# Side-chain replacements in a minibinder against an actinomycete NAD(P)-binding protein

Target, an NAD(P)-binding domain-containing protein from Actinomycetes (possibly a single domain of it): MTTTSGNTSTRSAVTVIGLGEMGSALAGVFLDSGHPTTVWNRTPGKADALVAKGARWAATVRDAVAAGPLVIISVKGNAAARRILESAGDALAGRAVVNLTDGTSAEARAVAEWAADQGTEYLHGQIMTIAPGVGHPETVVFYGGAGAVYDRYRSTLRLLGGRGGLIAAGAGIPAL

Starting minibinder, 80 residues: MTKEEKKEILEAIELLARAFSFEGLDEETKKKIKNLKKKKYSKRDKKFLRKAVDFIKEFSDLNDEKRKILKEIEEVLKSS

The predicted pose of the binder on its target:
Amino acid sequence: MTTTSGNTSTRSAVTVIGLGEMGSALAGVFLDSGHPTTVWNRTPGKADALVAKGARWAATVRDAVAAGPLVIISVKGNAAARRILESAGDALAGRAVVNLTDGTSAEARAVAEWAADQGTEYLHGQIMTIAPGVGHPETVVFYGGAGAVYDRYRSTLRLLGGRGGLIAAGAGIPAL
Amino acid sequence: MTKEEKKEILEAIELLARAFSFEGLDEETKKKIKNLKKKKYSKRDKKFLRKAVDFIKEFSDLNDEKRKILKEIEEVLKSS
Repeated sequence: MTTTSGNTSTRSAVTVIGLGEMGSALAGVFLDSGHPTTVWNRTPGKADALVAKGARWAATVRDAVAAGPLVIISVKGNAAARRILESAGDALAGRAVVNLTDGTSAEARAVAEWAADQGTEYLHGQIMTIAPGVGHPETVVFYGGAGAVYDRYRSTLRLLGGRGGLIAAGAGIPAL
Repeated sequence: MTKEEKKEILEAIELLARAFSFEGLDEETKKKIKNLKKKKYSKRDKKFLRKAVDFIKEFSDLNDEKRKILKEIEEVLKSS
């Protein structure tokens, strides 16, 4: 099963919130790479295939967020992403959030500013592909926000795409 | 999308990522960005380049030189 004391770069627990085409692809990549993966979606039946592959279903957003240190969210619109994160309440304390929700970059920055006000480590990502392309080494992903989150989880995030990386300014997003 | 077309757009997007990273904007990168402006882009390619440019505008610290470069790329991305 596991290494006894060490943590490999592919073994951090990952939560995936939102199981549309993109979110399901993200969760699949983490599962296929051996990460303990917890999933949540507004519509519970969307998780069945992922659970069959070994994902753990969380009944609430709070339970999903509490399941591990890294929370990936990809939903339909950044307003929805913010409402879902708000519903997690104090469970977000100590978690790193990576928001991969497609939308305008201005909307993404607004979520980042909210996260900073809450003291939540936040990274926004933009995946330059459609869902079937997630996980390919040639897929480009841009990240902006908390550079410390990117550095801490770089090997995990590189599973989603092998090219691209952090666009400047880590913690500077709240100062915008 | 052909394999060559996909490679070209991914290279363009990666060049933008490098240009706006912490390492700054060197003269070789500026030259390569000028070449991006000369290429013809499909509607699909322009969509990806637009996403990249918009992300950079929202998340990067921009000085005047970098803003000028982004504006020039935005002009290429305008469709008639």

The site spans target strands carrying His124, Gln126 and Phe142, a helix bearing Ser105 and Arg109, and neighboring loops that include Met128, Val140 and Arg163 to Gly170. The binder covers it mainly with helices 1 and 3. Residues numbered above 100 belong to the target, and all others named here to the binder. All structures and binding outcomes are computed, not measured. Each mutant is made from, and compared with, the best design so far, called the baseline.

## The strand surface and the target helix

The first mutant, F55S with E58W, is predicted to diminish binding. In the baseline, binder Phe55 lies across the target strands, while Glu58 forms a salt bridge with target Arg109. The mutant cannot be placed reliably, but serine would give up the aromatic packing and tryptophan the charge pair.

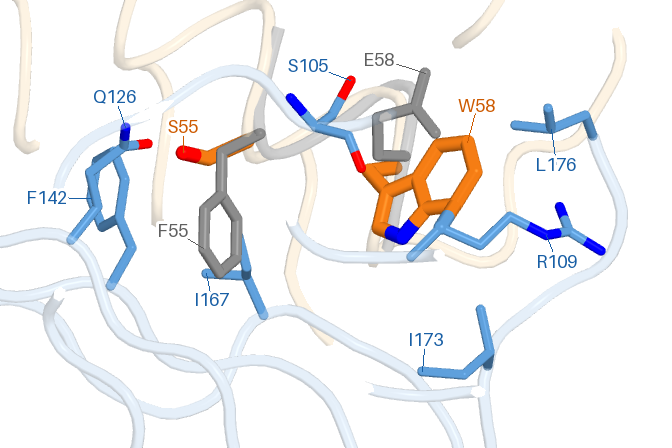
F55S and E58W near target Ser105, Arg109 and Phe142, with old side chains gray, new ones orange and target residues blue. Only one of the repeated predictions is pictured each time, with dashes for its possible hydrogen bonds; the text follows the consensus of the predictions, so the two can differ.

Combining I13A, E14R, A52L and I56F is predicted to destabilize the complex severely. Binder Ile13, Ala52 and Ile56 all meet target Phe142, and Glu14 hydrogen-bonds to the Gly164 backbone. No dependable arrangement emerges. The replacements may spoil the fit around Phe142, and Arg14 could repel target Arg163.

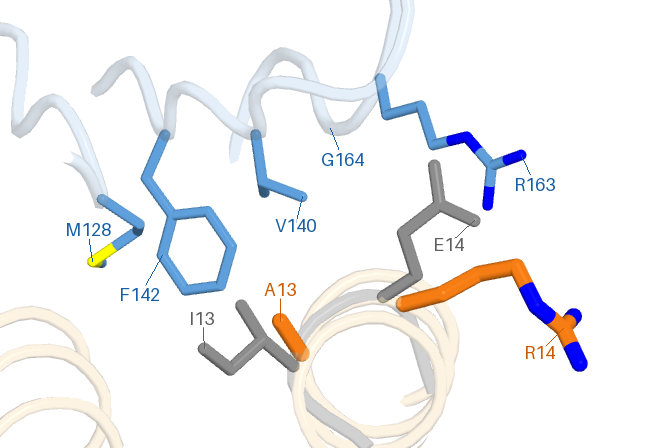
E14R and I13A, laid onto the baseline pose, beside target Val140, Phe142 and Arg163.

With D54W and E58R, predicted affinity is lower. Binder Asp54 only grazes target Ser105, whereas Glu58 pairs with Arg109. Charge reversal beside that arginine is a plausible cost, although the new contacts are uncertain and the tryptophan may contribute.

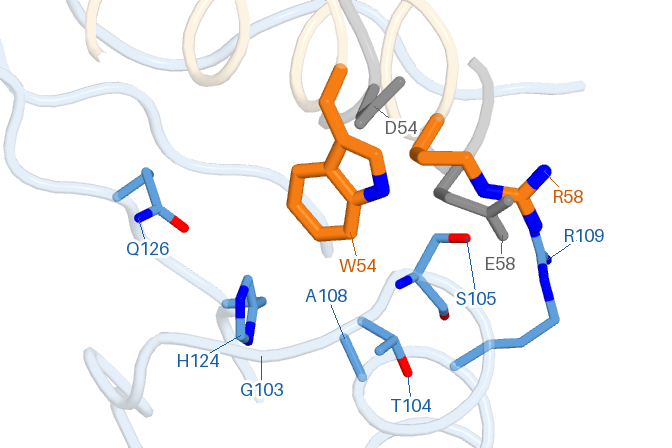
E58R and D54W with target Ser105, Arg109 and His124.

## Around Phe142 and its flanking loops

The pair I13L and A17Q is predicted to boost binding greatly. Binder Ala17 touches only target Phe142. Gln17 keeps that contact, reaches Gly164 and Gly165, and hydrogen-bonds to the Leu166 backbone. Leu13 retains target Met128 and Val140 but leaves Phe142, and Glu14 loses its bond to Gly164. An amide long enough to reach the loop backbone may explain the gain, though neither replacement is tested alone. Both enter the baseline.

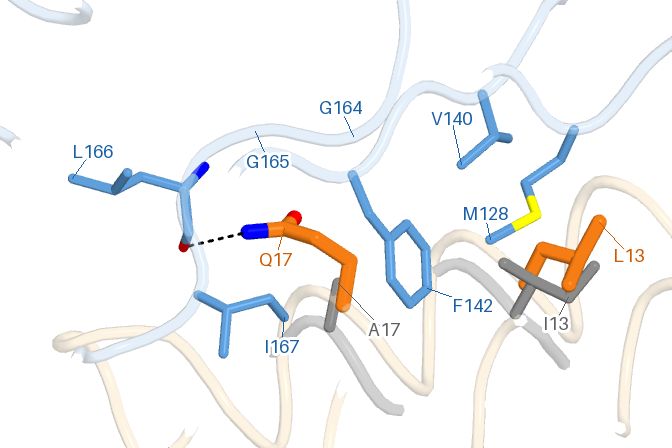
A17Q and I13L with target Met128, Val140, Phe142 and Leu166.

L16Y together with E58Q is predicted to be highly damaging. Baseline Leu16 sits at the edge of target Phe142, and Glu58 rests against Ser105 and Ala106. Added bulk or lost charge could matter, but the mutant's position is unresolved and the old contacts do not explain so large an effect.

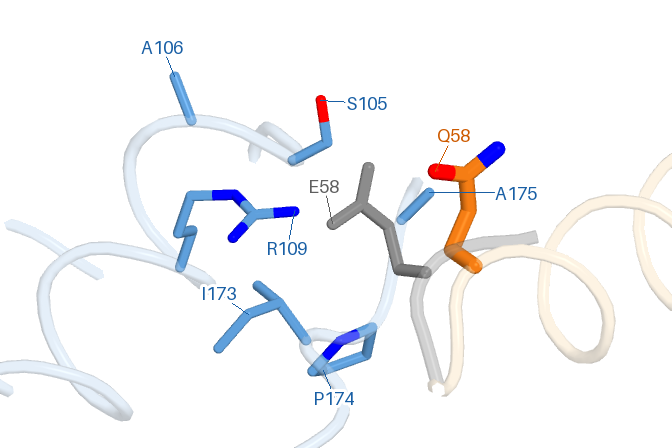
E58Q beside target Ser105, Ala106 and Arg109.

For D54E with I56S, predicted affinity is much lower. Binder Asp54 is peripheral and its replacement keeps the charge, while Ile56 lies against target Phe142. Loss of that hydrophobic contact seems the likelier cause, though there is no trustworthy model of the new interface.

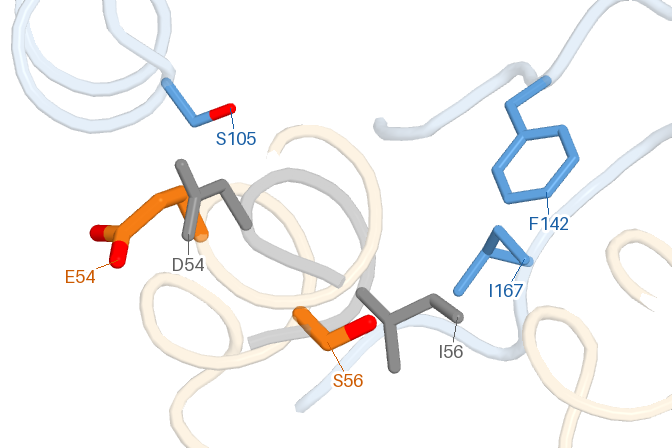
I56S and D54E, superimposed on the baseline pose, with target Ser105, Phe142 and Ile167.

The replacements E14Q, Q17K, A52R and F59Y are predicted to diminish binding sharply. In the baseline, Glu14 pairs with target Arg163, Gln17 bonds to Leu166, Ala52 abuts Phe142, and Phe59 contacts Ala108, His124 and Gly144. The mutant has no well-defined binding mode. A more positive surface near Arg163 and a bulky charge beside Phe142 are possible liabilities.

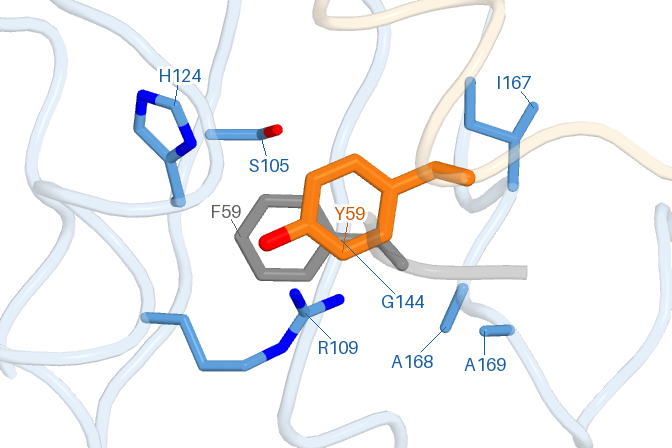
F59Y among target His124, Gly144 and Ile167.

A mutant carrying L16Y, Q17H, F22V and F59L is predicted to destabilize the complex markedly. It alters the glutamine that bonds to the target backbone and removes the rings of binder Phe22, which meets target Leu166 and Ala168, and Phe59, which meets His124. With no reliable placement, these effects cannot be separated from that of enlarging Leu16.

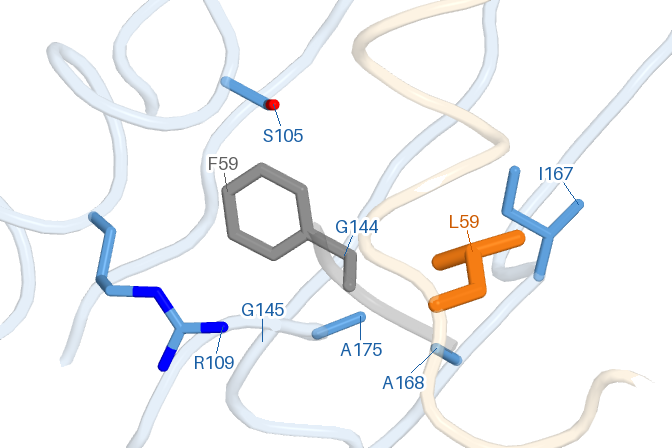
F59L near target Arg109, Gly144 and Ile167.

F20Y with F55T gives far lower predicted affinity. Binder Phe20 bonds to target Ala168 through its main chain, which tyrosine could also do. Threonine, however, cannot cover the strands as Phe55 does. The new contacts are undetermined, but this result and the earlier mutant containing F55S suggest that the ring matters.

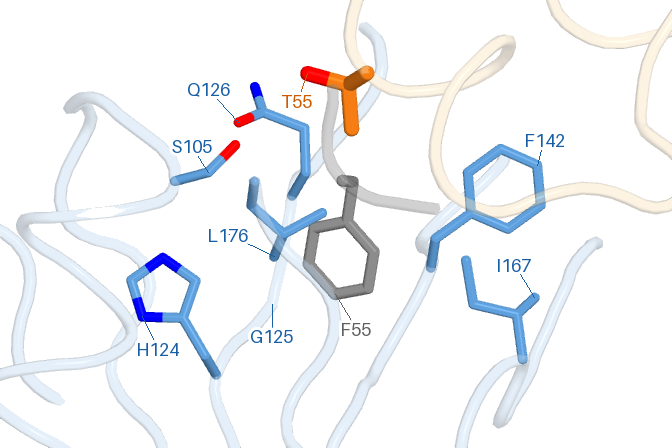
F55T with target His124, Gln126, Phe142 and Ile167.

Introducing L13F, Q17P, I56V and E58D is predicted to be severely damaging. Proline removes the side chain that bonds to target Leu166 and may distort helix 1. The other replacements enlarge the residue facing Met128 and Val140 and shorten those facing Phe142 and Ser105. No credible complex is available to distinguish these explanations.

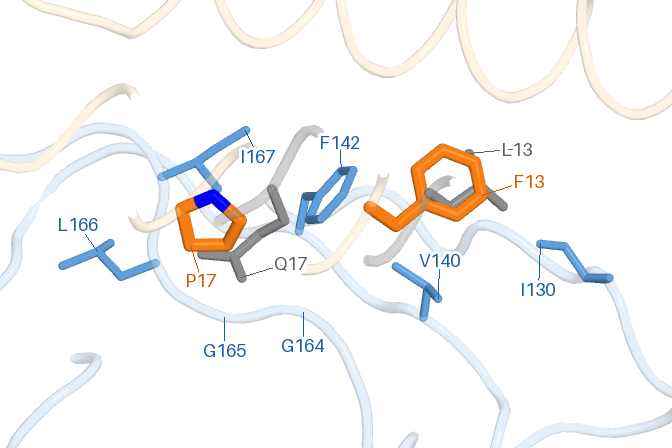
Q17P and L13F beside target Val140, Phe142 and Leu166.

## The rim and center of the interface

The combination of L10I, F22G, A52G and D61K is predicted to stabilize the complex. Binder position 10 moves from target Glu138 to Val140 and Arg163. Gly22 gives up Leu166 and Ala168, Gly52 leaves Phe142, and Lys61 lacks the main-chain bond that Asp61 makes with Ala168.

Elsewhere, binder Leu13 shifts from Met128 and Val140 onto Phe142, Glu14 regains its bond to Gly164, and Gln17 trades packing against Gly164 for Leu166. Helix 1 may therefore be seated better, although no single replacement can be credited. All four are carried into the new baseline.

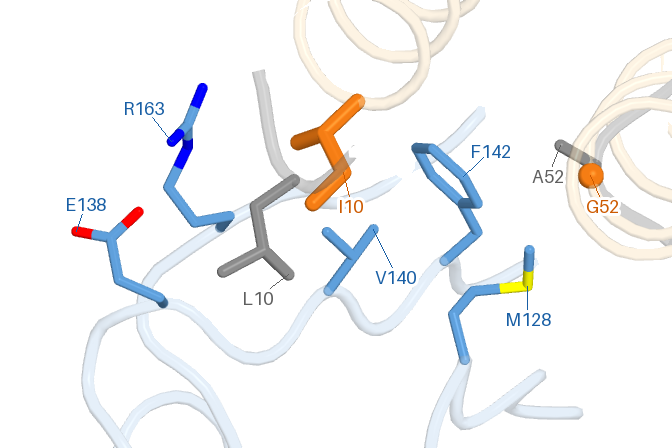
L10I and A52G with target Met128, Glu138, Val140, Phe142 and Arg163.

With I10T, F55Y, E58D and K61H, predicted affinity falls steeply. Thr10 adds a hydrogen bond to the target Glu138 backbone, Tyr55 adds bonds to His124 and Gly144, and His61 stays peripheral. However, the shorter Asp58 loses the Arg109 salt bridge, binder Ser21 releases Ala168, and Gln17 no longer packs against Leu166. The new bonds apparently fail to offset these losses, perhaps because polar groups must shed water to enter the interface.

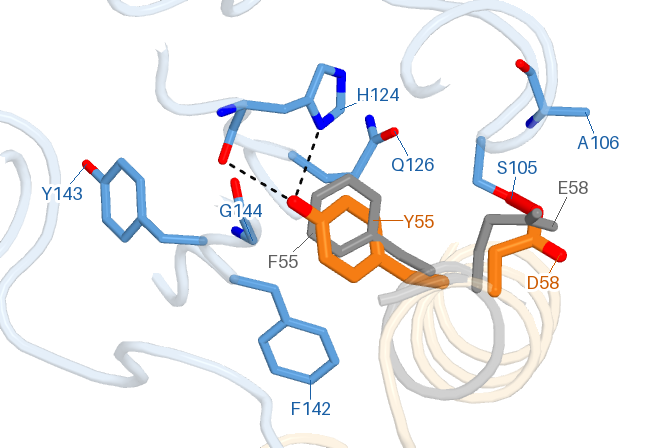
F55Y and E58D near target Ser105, His124, Phe142 and Gly144.

I33V plus S60A is predicted to diminish binding. Binder position 33, in helix 2, has no lasting target contact, and position 60 only brushes Ile167 and its neighbors before and after. The effect seems indirect: Leu13 regains Met128 and Val140, but Gln17 moves its packing from Leu166 to Ile167, Ile56 loses Ile167, and Phe59 loses Arg109.

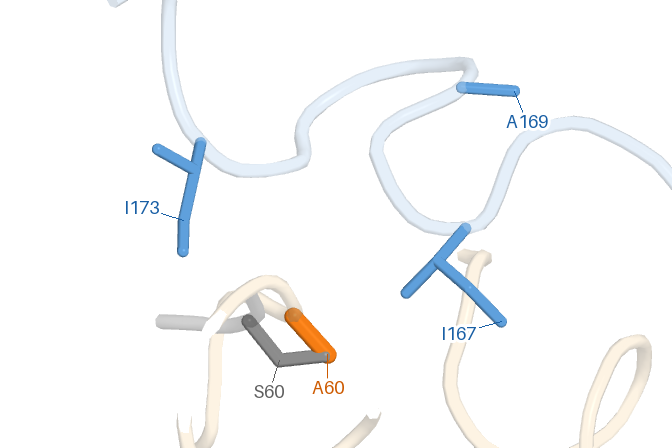
S60A beside target Ile167, Ala169 and Ile173.

Together, I10M, L13V, Q17E and F59Y are predicted to destabilize the complex strongly. The binder shifts, with Met10 moving to target Glu138 and Val13 leaving Phe142. Glu17 forms a salt bridge with Arg163 and bonds to the backbone of Gly164 instead of Leu166. Tyr59 hydrogen-bonds to His124 but loses the target helix, while binder Glu14 and Ser21 lose their bonds to the loop backbone. The new polar contacts appear to come at the expense of the wider fit.

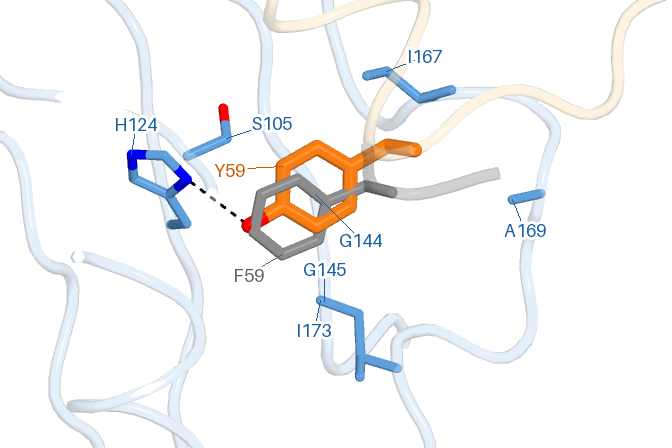
F59Y with target His124, Gly144 and Ile167.

S42F with S60A is predicted to be damaging. Binder position 42 makes no steady contact in either form, and Ala60 merely skims target Ile167. Ser21 loses its bonds to Leu166 and Ala168, and Gln17 exchanges packing against Leu166 for Gly164. Both mutants containing S60A fare worse, suggesting an indirect role for the serine, although the replacement is never isolated.

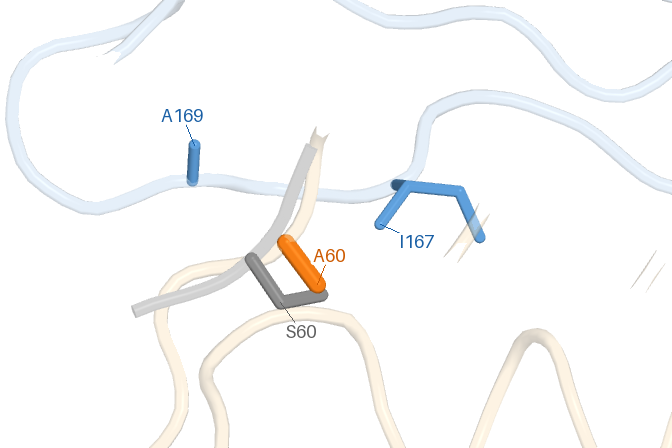
S60A near target Ile167 and Ala169.

## The whole interface

The best design carries L10I, I13L, A17Q, F22G, A52G and D61K, and its predicted affinity is far higher than that of the starting binder.

Final sequence: MTKEEKKEIIEALELLQRAFSGEGLDEETKKKIKNLKKKKYSKRDKKFLRKGVDFIKEFSKLNDEKRKILKEIEEVLKSS

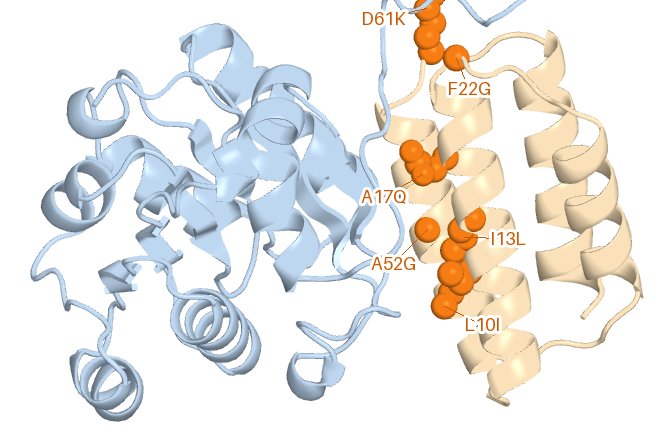
The final complex, with the target pale blue, the binder pale orange and side chains that differ from the start as orange spheres.

The predictions favor a hydrophobic center. Binder Phe55 covers the target strands, Phe59 spans the target helix and Ile167, and aliphatic Leu13 and Ile56 meet Phe142. Alongside them, Ile10 contacts Val140 and Phe48 contacts Met128. Position 52 is small in every baseline.

Around this center, they favor neutral hydrogen-bonding side chains, Gln17 and Ser21, against the target backbone at Leu166 and Ala168. Complementary charges complete the interface: binder Glu14 with target Arg163, Glu58 with Arg109, and Lys51 with Asp102.

The changes to avoid are inferred from combined replacements, so each is tentative. The predictions disfavor shrinking or hydroxylating the rings at 55 and 59, adding bulk at 52, and replacing Glu14, Gln17, Ile56, Glu58 or Ser60. They also disfavor extra polar contacts that come with a looser hold on the target loop around Leu166.